Nanobody variants against a Bacillaceae pyridine nucleotide-disulfide oxidoreductase

Target, pyridine nucleotide-disulfide oxidoreductase from Bacillaceae: MEETLLDDFKEFLEEYRTSWNSVNPERMSAHQSKDLEVRWANPEAIVSDWGDEEAKQGWNEAYKQYQGRNPEWLFEDVLIEINKQKEGVAVFWVGFKVDGKMTNAKLLFIETFRKENSKWKKIREYVENSFAS

Starting nanobody, numbered sequentially along the chain: EVQLVESGGGLVQPGGSLRLSCAASGFFFGMATMYWVRQAPGKGLEWVSEIHSLDFEAKYADSVEGRFTISRDNAKNTLYLQMNSLRPEDTAVYYCAKLEGFETEVTEEGISRGQGTLVTVSS

Predicted structure:
């Protein structure tokens, strides 16, 4: 049976999300391209841009807060597709559960992946924090 | 480049209140634990409070618990410290901070912080 590129990307996304929930920053960062560009925005129009090295630090910072507290990120897909450049595009909401309880966190992620040496690598990420504290 | 800018300090009488603010940029504010630390004249750096990025769990030094409240607004990349029932021993330069790399404790070498805002509690 021949697997489509979209099916291949969806299978990768399952592993990618397993890596996200592994609480292992090296495992998570292994899916990043050296060409990664990240943009974070919020409703007050504050925009921050950074690359691969800053994103690695961000995963480390995100995980260390919750070591030993059974963190779980939850995903609600909006769109998964392959674009005309053969890049994988995923749009999804991210929620967060910790210590057995859902939090009020809700973030929108738009992530673009490209195959590099036959492996999907994240090359662009836009994150919007639509949630006030 | 990490930028942290504290504001809201000033001169206040004992028993008074102040609200500190910290504007943050250049890092994943919405994913980072944020800290308030302070340095009294002639003293070392003292951890005051911290708040988690997603569940907003907060912790306080014994000396300020019940009087200070840390909060954050991830939509504005802003950290706050509400200081009530201020005492002369709260006099210090207050810094907004984040841990660097794999650090697990607040140390002078292990944090990024701003230039600070001076709080003076004096009659």

All structures and changes in binding described here came from computation, not from measurement.

Trial 1. The first substitution put aspartate in place of Ser53 in the binder's CDR2, where the serine hydrogen-bonded to target Gln65 through both backbone and side chain. Predicted affinity fell, and the starting design remained the baseline. The variant could not be placed reliably on the target, but a longer, charged side chain may have fitted poorly where a small hydroxyl had served.

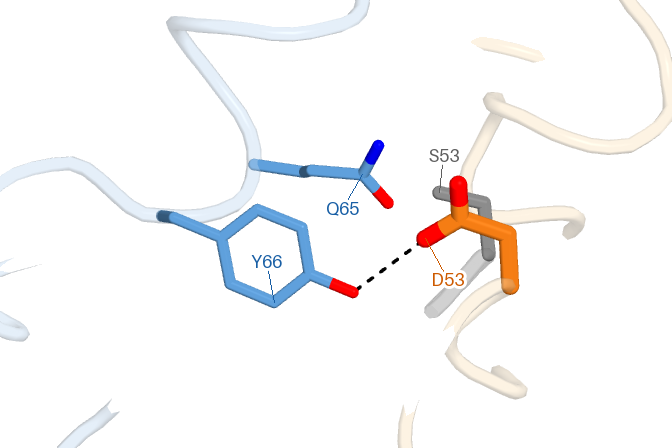
Aspartate (orange) in place of binder Ser53 (gray), with target Gln65 and Tyr66 in blue. These views use one predicted model apiece and draw its polar contacts as dashes; the description keeps to bonds found in a majority of the models.

Trial 2. The binder received aspartate in place of Ala32, asparagine in place of Leu54 and arginine in place of Leu99, one in each CDR. Ala32 had grazed target Glu61 and Gln65, Leu54 had rested against target Tyr66 and Phe96, and Leu99 had lain against target Lys64. The combination underperformed in silico and was dropped. No dependable binding geometry emerged. A polar asparagine among aromatic rings, or like charges near Glu61 and Lys64, could each have been costly, but their effects were not separated.

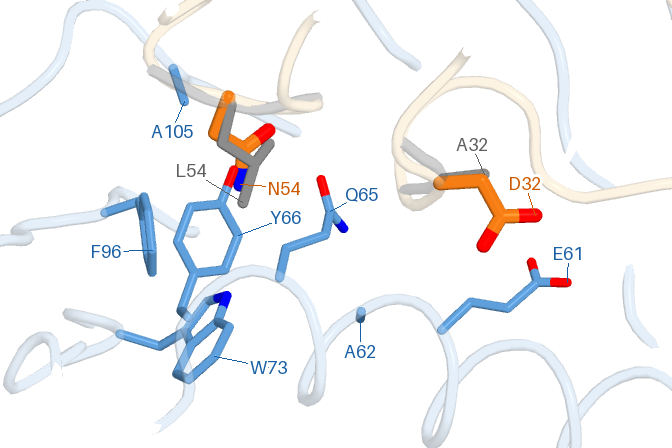
Asparagine in place of Leu54 and aspartate in place of Ala32, overlaid on the baseline pose near target Glu61, Gln65, Tyr66 and Phe96.

Trial 3. Alanine was tried in place of Thr33, a CDR1 residue that lay against target Gln65 and hydrogen-bonded to it. The modelled interaction got stronger, and this variant became the baseline. Ala33 still touched Gln65, while binder Met31 gained contact with target Gly58 and a backbone hydrogen bond to target Ala62, and binder Ala32 settled against target Glu61. In CDR2, His52 lost its hydrogen bond to target Arg69, but Asp55 and Glu57 no longer sat near the like charge of target Asp99. The smaller side chain probably let CDR1 seat closer to the target helix.

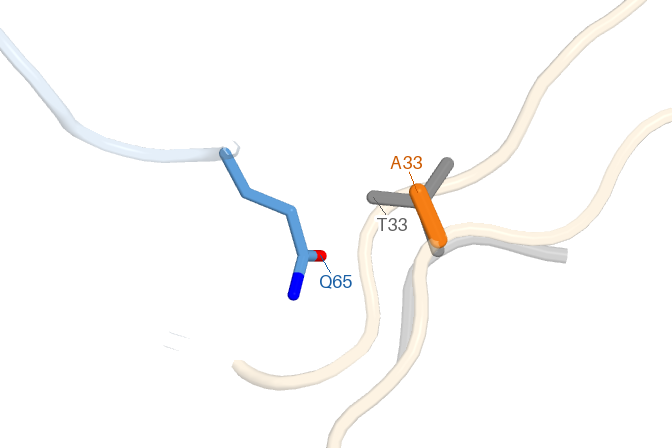
Alanine in place of binder Thr33, beside target Gln65.

Trial 4. Isoleucine went in place of Asp55 in CDR2. The aspartate had formed a salt bridge with target Arg69, hydrogen-bonded to target Tyr66 and touched target Val98 and Thr103. The substitution was predicted to impair binding and was not kept. Ile55 made nonpolar contact with target Tyr66, Phe96 and Thr103, but the polar bonds were gone, as was the backbone bond from binder Met31 to target Ala62. Hydrophobic bulk apparently could not replace a well-paired carboxylate.

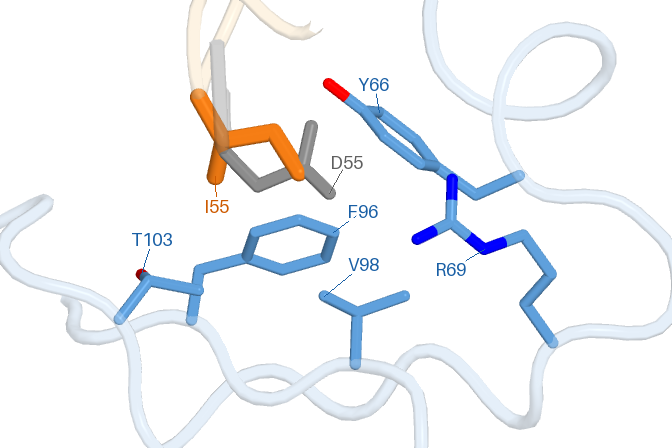
Isoleucine in place of binder Asp55, among target Tyr66, Arg69, Phe96, Val98 and Thr103.

Trial 5. The binder next carried tryptophan in place of Ser53, the hydrogen-bonding partner of target Gln65. Predicted affinity fell sharply, leaving the baseline unchanged. As with aspartate, the model gave no trustworthy pose. The two results suggested that this position had little room and suited a small polar residue.

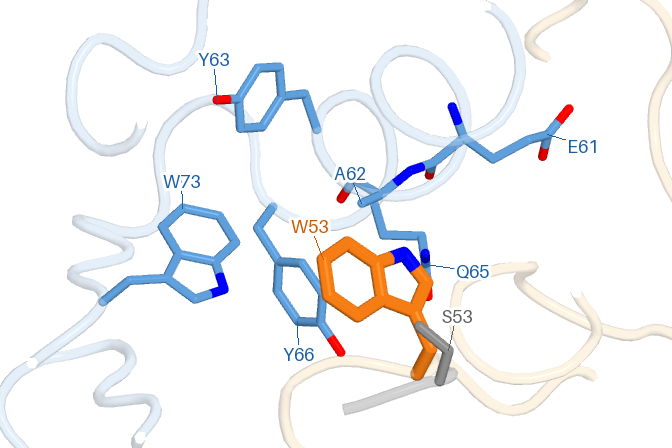
Tryptophan in place of binder Ser53, overlaid on the baseline pose near target Ala62, Gln65, Tyr66 and Trp73.

Trial 6. Tyrosine in place of Phe56 added a hydroxyl to a CDR2 ring that leaned on Ala132 and Ser133 at the target's C-terminus. The change was expected to reduce affinity and was discarded. Tyr56 held no consistent contact with the target, and binder framework residue Arg72 lost its backbone hydrogen bond to Ser133. The hydroxyl may have favored solvent over this surface.

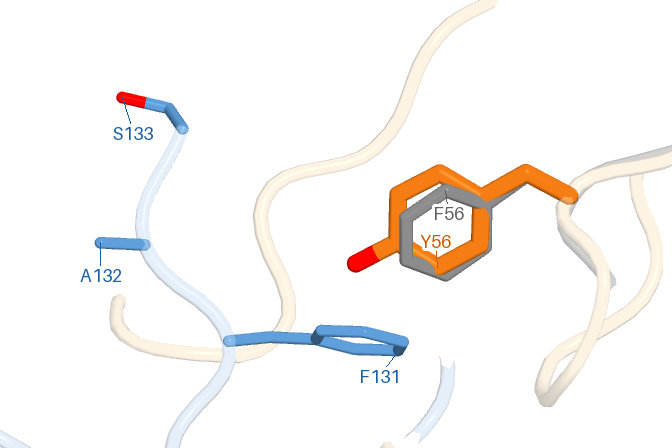
Tyrosine in place of binder Phe56, with target Phe131, Ala132 and Ser133.

Trial 7. This variant combined serine in place of Ala32, serine in place of His52 and phenylalanine in place of Leu54. On the target, the alanine had touched Glu61, the histidine Tyr66, and the leucine the aromatic cluster of Tyr66, Trp73 and Phe96. The modelled interaction got weaker, so the baseline stood. Ser32 hydrogen-bonded to Glu61 and Ser52 still met Tyr66, while Phe54 exchanged contact with Trp73 for target Ala62. Binder Phe28 also parted from target Ala55. Poorer CDR2 packing might have outweighed the new bond, though no single substitution could be blamed.

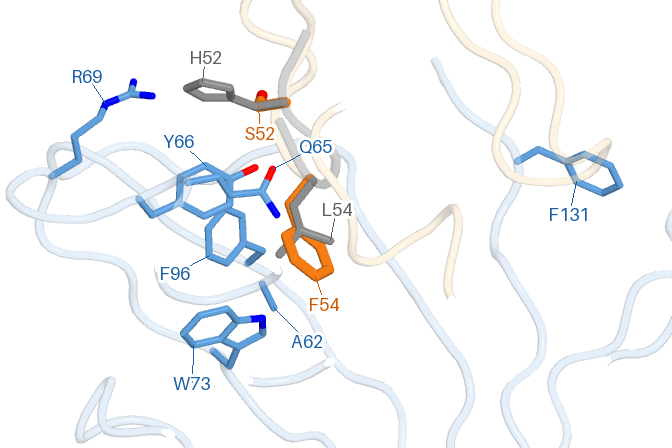
Phenylalanine in place of Leu54 and serine in place of His52, near target Ala62, Tyr66, Trp73 and Phe96.

Trial 8. Tyrosine in place of Phe27 and lysine in place of Phe56 accompanied phenylalanine in place of Leu54. Binder Phe27 had only brushed target Trp50, whereas Leu54 sat in the aromatic cluster and Phe56 against the target's C-terminus. The variant underperformed in silico and was set aside. Phe54 kept the leucine's partners and added target Ala62, Tyr27 stayed peripheral, and binder His52 regained its bond to target Arg69. However, Lys56 scarcely reached target Ser133, and binder Arg72 again lost its bond to that residue. A looser hold on the C-terminus was one plausible cause.

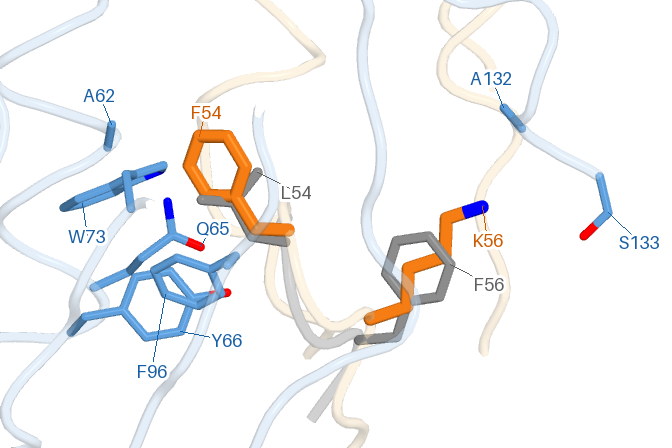
Phenylalanine in place of Leu54 and lysine in place of Phe56, with target Tyr66, Trp73, Phe96, Ala132 and Ser133.

Trial 9. In CDR3, arginine was put in place of Lys98, which formed a salt bridge with target Glu61. Predicted affinity was about the same, and the lysine stayed. Arg98 preserved the bridge, so either cation seemed adequate. Elsewhere, a backbone hydrogen bond appeared between binder Ala75 and target Phe131, while the one between binder Met31 and target Ala62 disappeared.

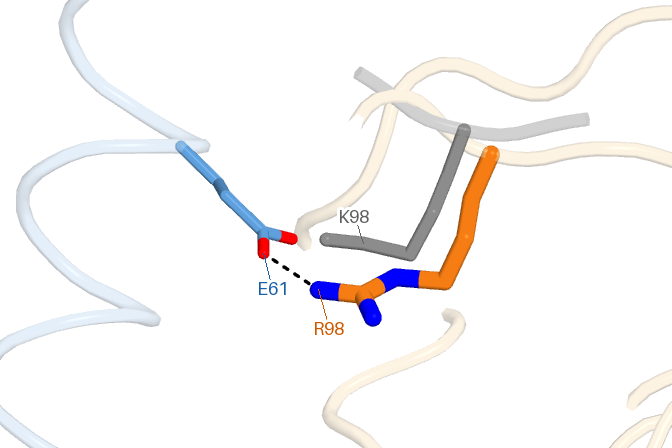
Arginine in place of binder Lys98, beside target Glu61.

Trial 10. The binder took leucine in place of Phe28, tyrosine in place of Leu99 and aspartate in place of Phe102. In CDR1, Phe28 had spanned target Val38, Trp40, Trp50 and the helix residues Glu54, Ala55 and Gly58. In CDR3, Leu99 had skimmed target Glu61 and Lys64, and Phe102 had rested on target Asn60. Together the substitutions were predicted to improve binding, and all entered the baseline. Leu28 retained only the tryptophans, Tyr99 and Asp102 made glancing contacts, and backbone hydrogen bonds were lost from binder Gly101 to Asn60 and from binder Glu103 to Lys64. These contacts did not explain the gain.

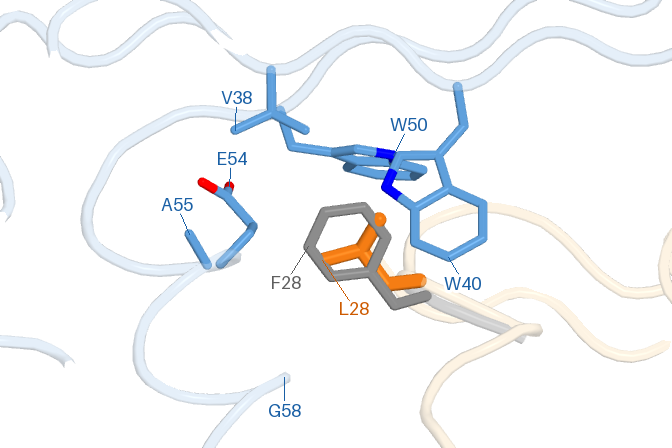
Leucine in place of binder Phe28, with target Val38, Trp40, Trp50, Glu54, Ala55 and Gly58.

Trial 11. Tryptophan was tested in place of binder Phe56, which now lay along target Phe131, Ala132 and Ser133. Predicted affinity fell, and phenylalanine was retained. Trp56 touched Ala132 and Ser133 but not Phe131, and binder Met31 lost its packing against target Ala62. Like the tyrosine result, this suggested that the site preferred a plain phenyl ring to a larger, more polar one.

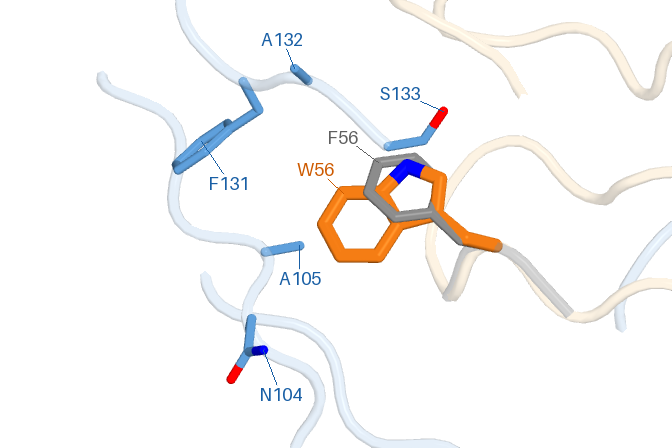
Tryptophan in place of binder Phe56, near target Phe131, Ala132 and Ser133.

Trial 12. Tryptophan in place of Phe27 enlarged a CDR1 residue that made only marginal contact with target Trp50. The modelled interaction was essentially unchanged, and the baseline was kept. Trp27 engaged Trp50 no more closely, so this side chain probably contributed little to the interface.

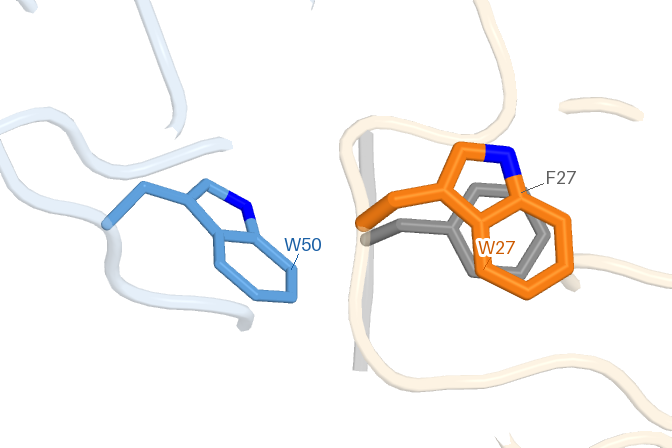
Tryptophan in place of binder Phe27, beside target Trp50.

Trial 13. Phenylalanine in place of binder Leu54 was now tested alone, where the leucine nestled against target Tyr66, Trp73 and Phe96. It was predicted to impair binding and was rejected. Phe54 kept those partners and the backbone hydrogen bond to Tyr66, and binder Asp55 even gained contact with Phe96, so the contacts offered no explanation. The rigid ring may have fitted less comfortably than leucine, which could also have mattered in trials 7 and 8.

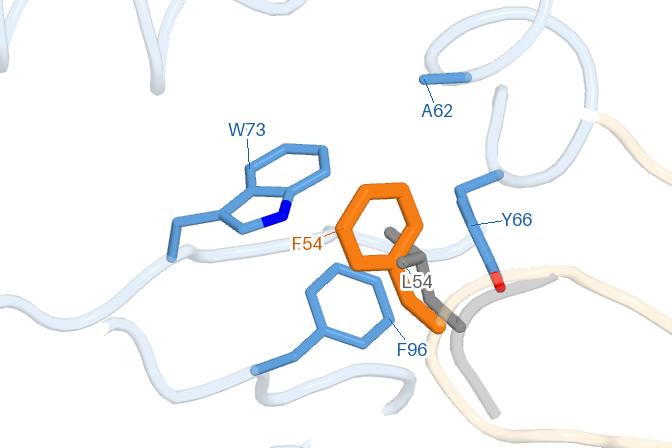
Phenylalanine in place of binder Leu54, among target Ala62, Tyr66, Trp73 and Phe96.

Trial 14. Leucine in place of Tyr99 returned this CDR3 position to its starting residue. The tyrosine had only grazed target Glu61 and Lys64. Predicted affinity rose, making this the new baseline. Leu99 touched the same residues just as lightly, but binder Glu103 recovered its backbone hydrogen bond to Lys64, suggesting an effect on loop shape. The gain in trial 10 therefore probably came from position 28, position 102 or both.

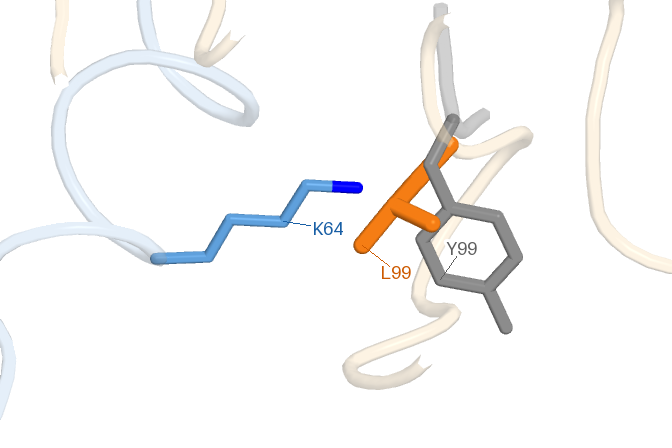
Leucine in place of binder Tyr99, beside target Lys64.

Trial 15. The binder received isoleucine in place of Leu28, serine in place of Ala32 and asparagine in place of Glu100. Leu28 had lain against target Trp40 and Trp50 and Ala32 against target Glu61, while Glu100 in CDR3 had hardly reached target Lys64. The set was expected to enhance affinity and was carried forward. Ile28 kept both tryptophan contacts, Asn100 remained peripheral, and Ser32 hydrogen-bonded to Glu61. That bond may have helped, but Ser32 was never tested alone and had also appeared in the underperforming variant of trial 7.

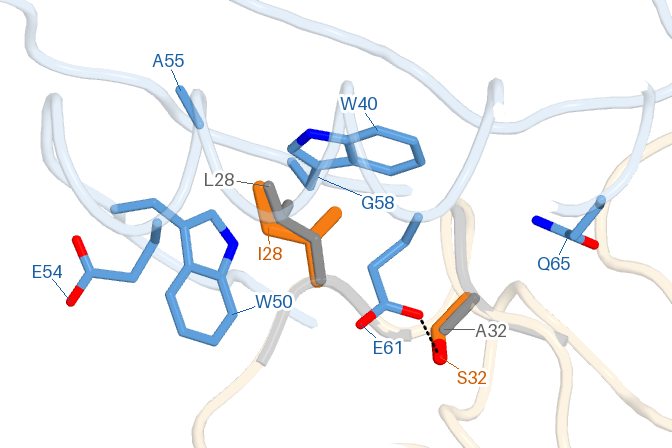
Isoleucine in place of Leu28 and serine in place of Ala32, with target Trp40, Trp50, Glu61 and Gln65.

The best design overall was the variant from trial 15: EVQLVESGGGLVQPGGSLRLSCAASGFIFGMSAMYWVRQAPGKGLEWVSEIHSLDFEAKYADSVEGRFTISRDNAKNTLYLQMNSLRPEDTAVYYCAKLNGDETEVTEEGISRGQGTLVTVSS

It differed from the start by Ile28, Ser32, Ala33, Asn100 and Asp102, the last of which now hydrogen-bonded to target Asn60. It far outperformed the starting nanobody in silico, and its interface was modelled with confidence.

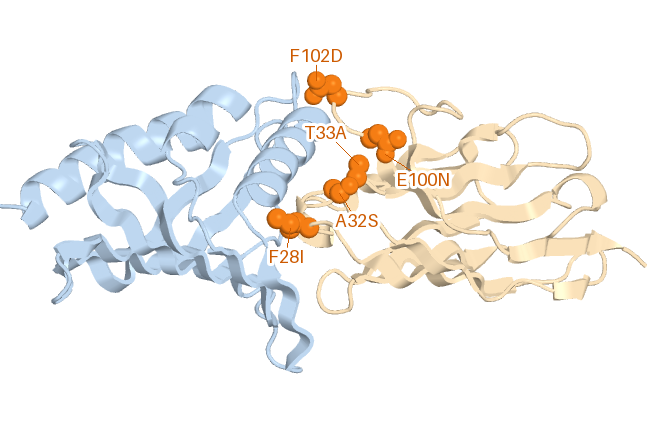
The final complex, with the target in pale blue, the binder in pale orange and side chains that differ from the start as orange spheres.

The predictions favored a binder that fitted closely along the target helix from Gly58 to Tyr66. In CDR1, this meant a small alanine at 33 against target Gln65, with Met31 lying between target Trp40 and the helix. The best variant also had an aliphatic residue at 28 against target Trp40 and Trp50 and a hydroxyl at 32 for target Glu61, although neither was assessed separately. In CDR2, the predictions favored a small serine at 53 for Gln65, leucine at 54 for the aromatic cluster, aspartate at 55 alongside Glu57 for target Arg69, and phenylalanine at 56 near target Phe131. In CDR3, they accepted lysine or arginine at 98 opposite Glu61 and preferred leucine to tyrosine at 99, with the loop backbone bonded to target Asn60 and Lys64. They disfavored aspartate or tryptophan at 53, a hydrophobic replacement for the carboxylate at 55, and larger aromatic side chains at 54 or 56.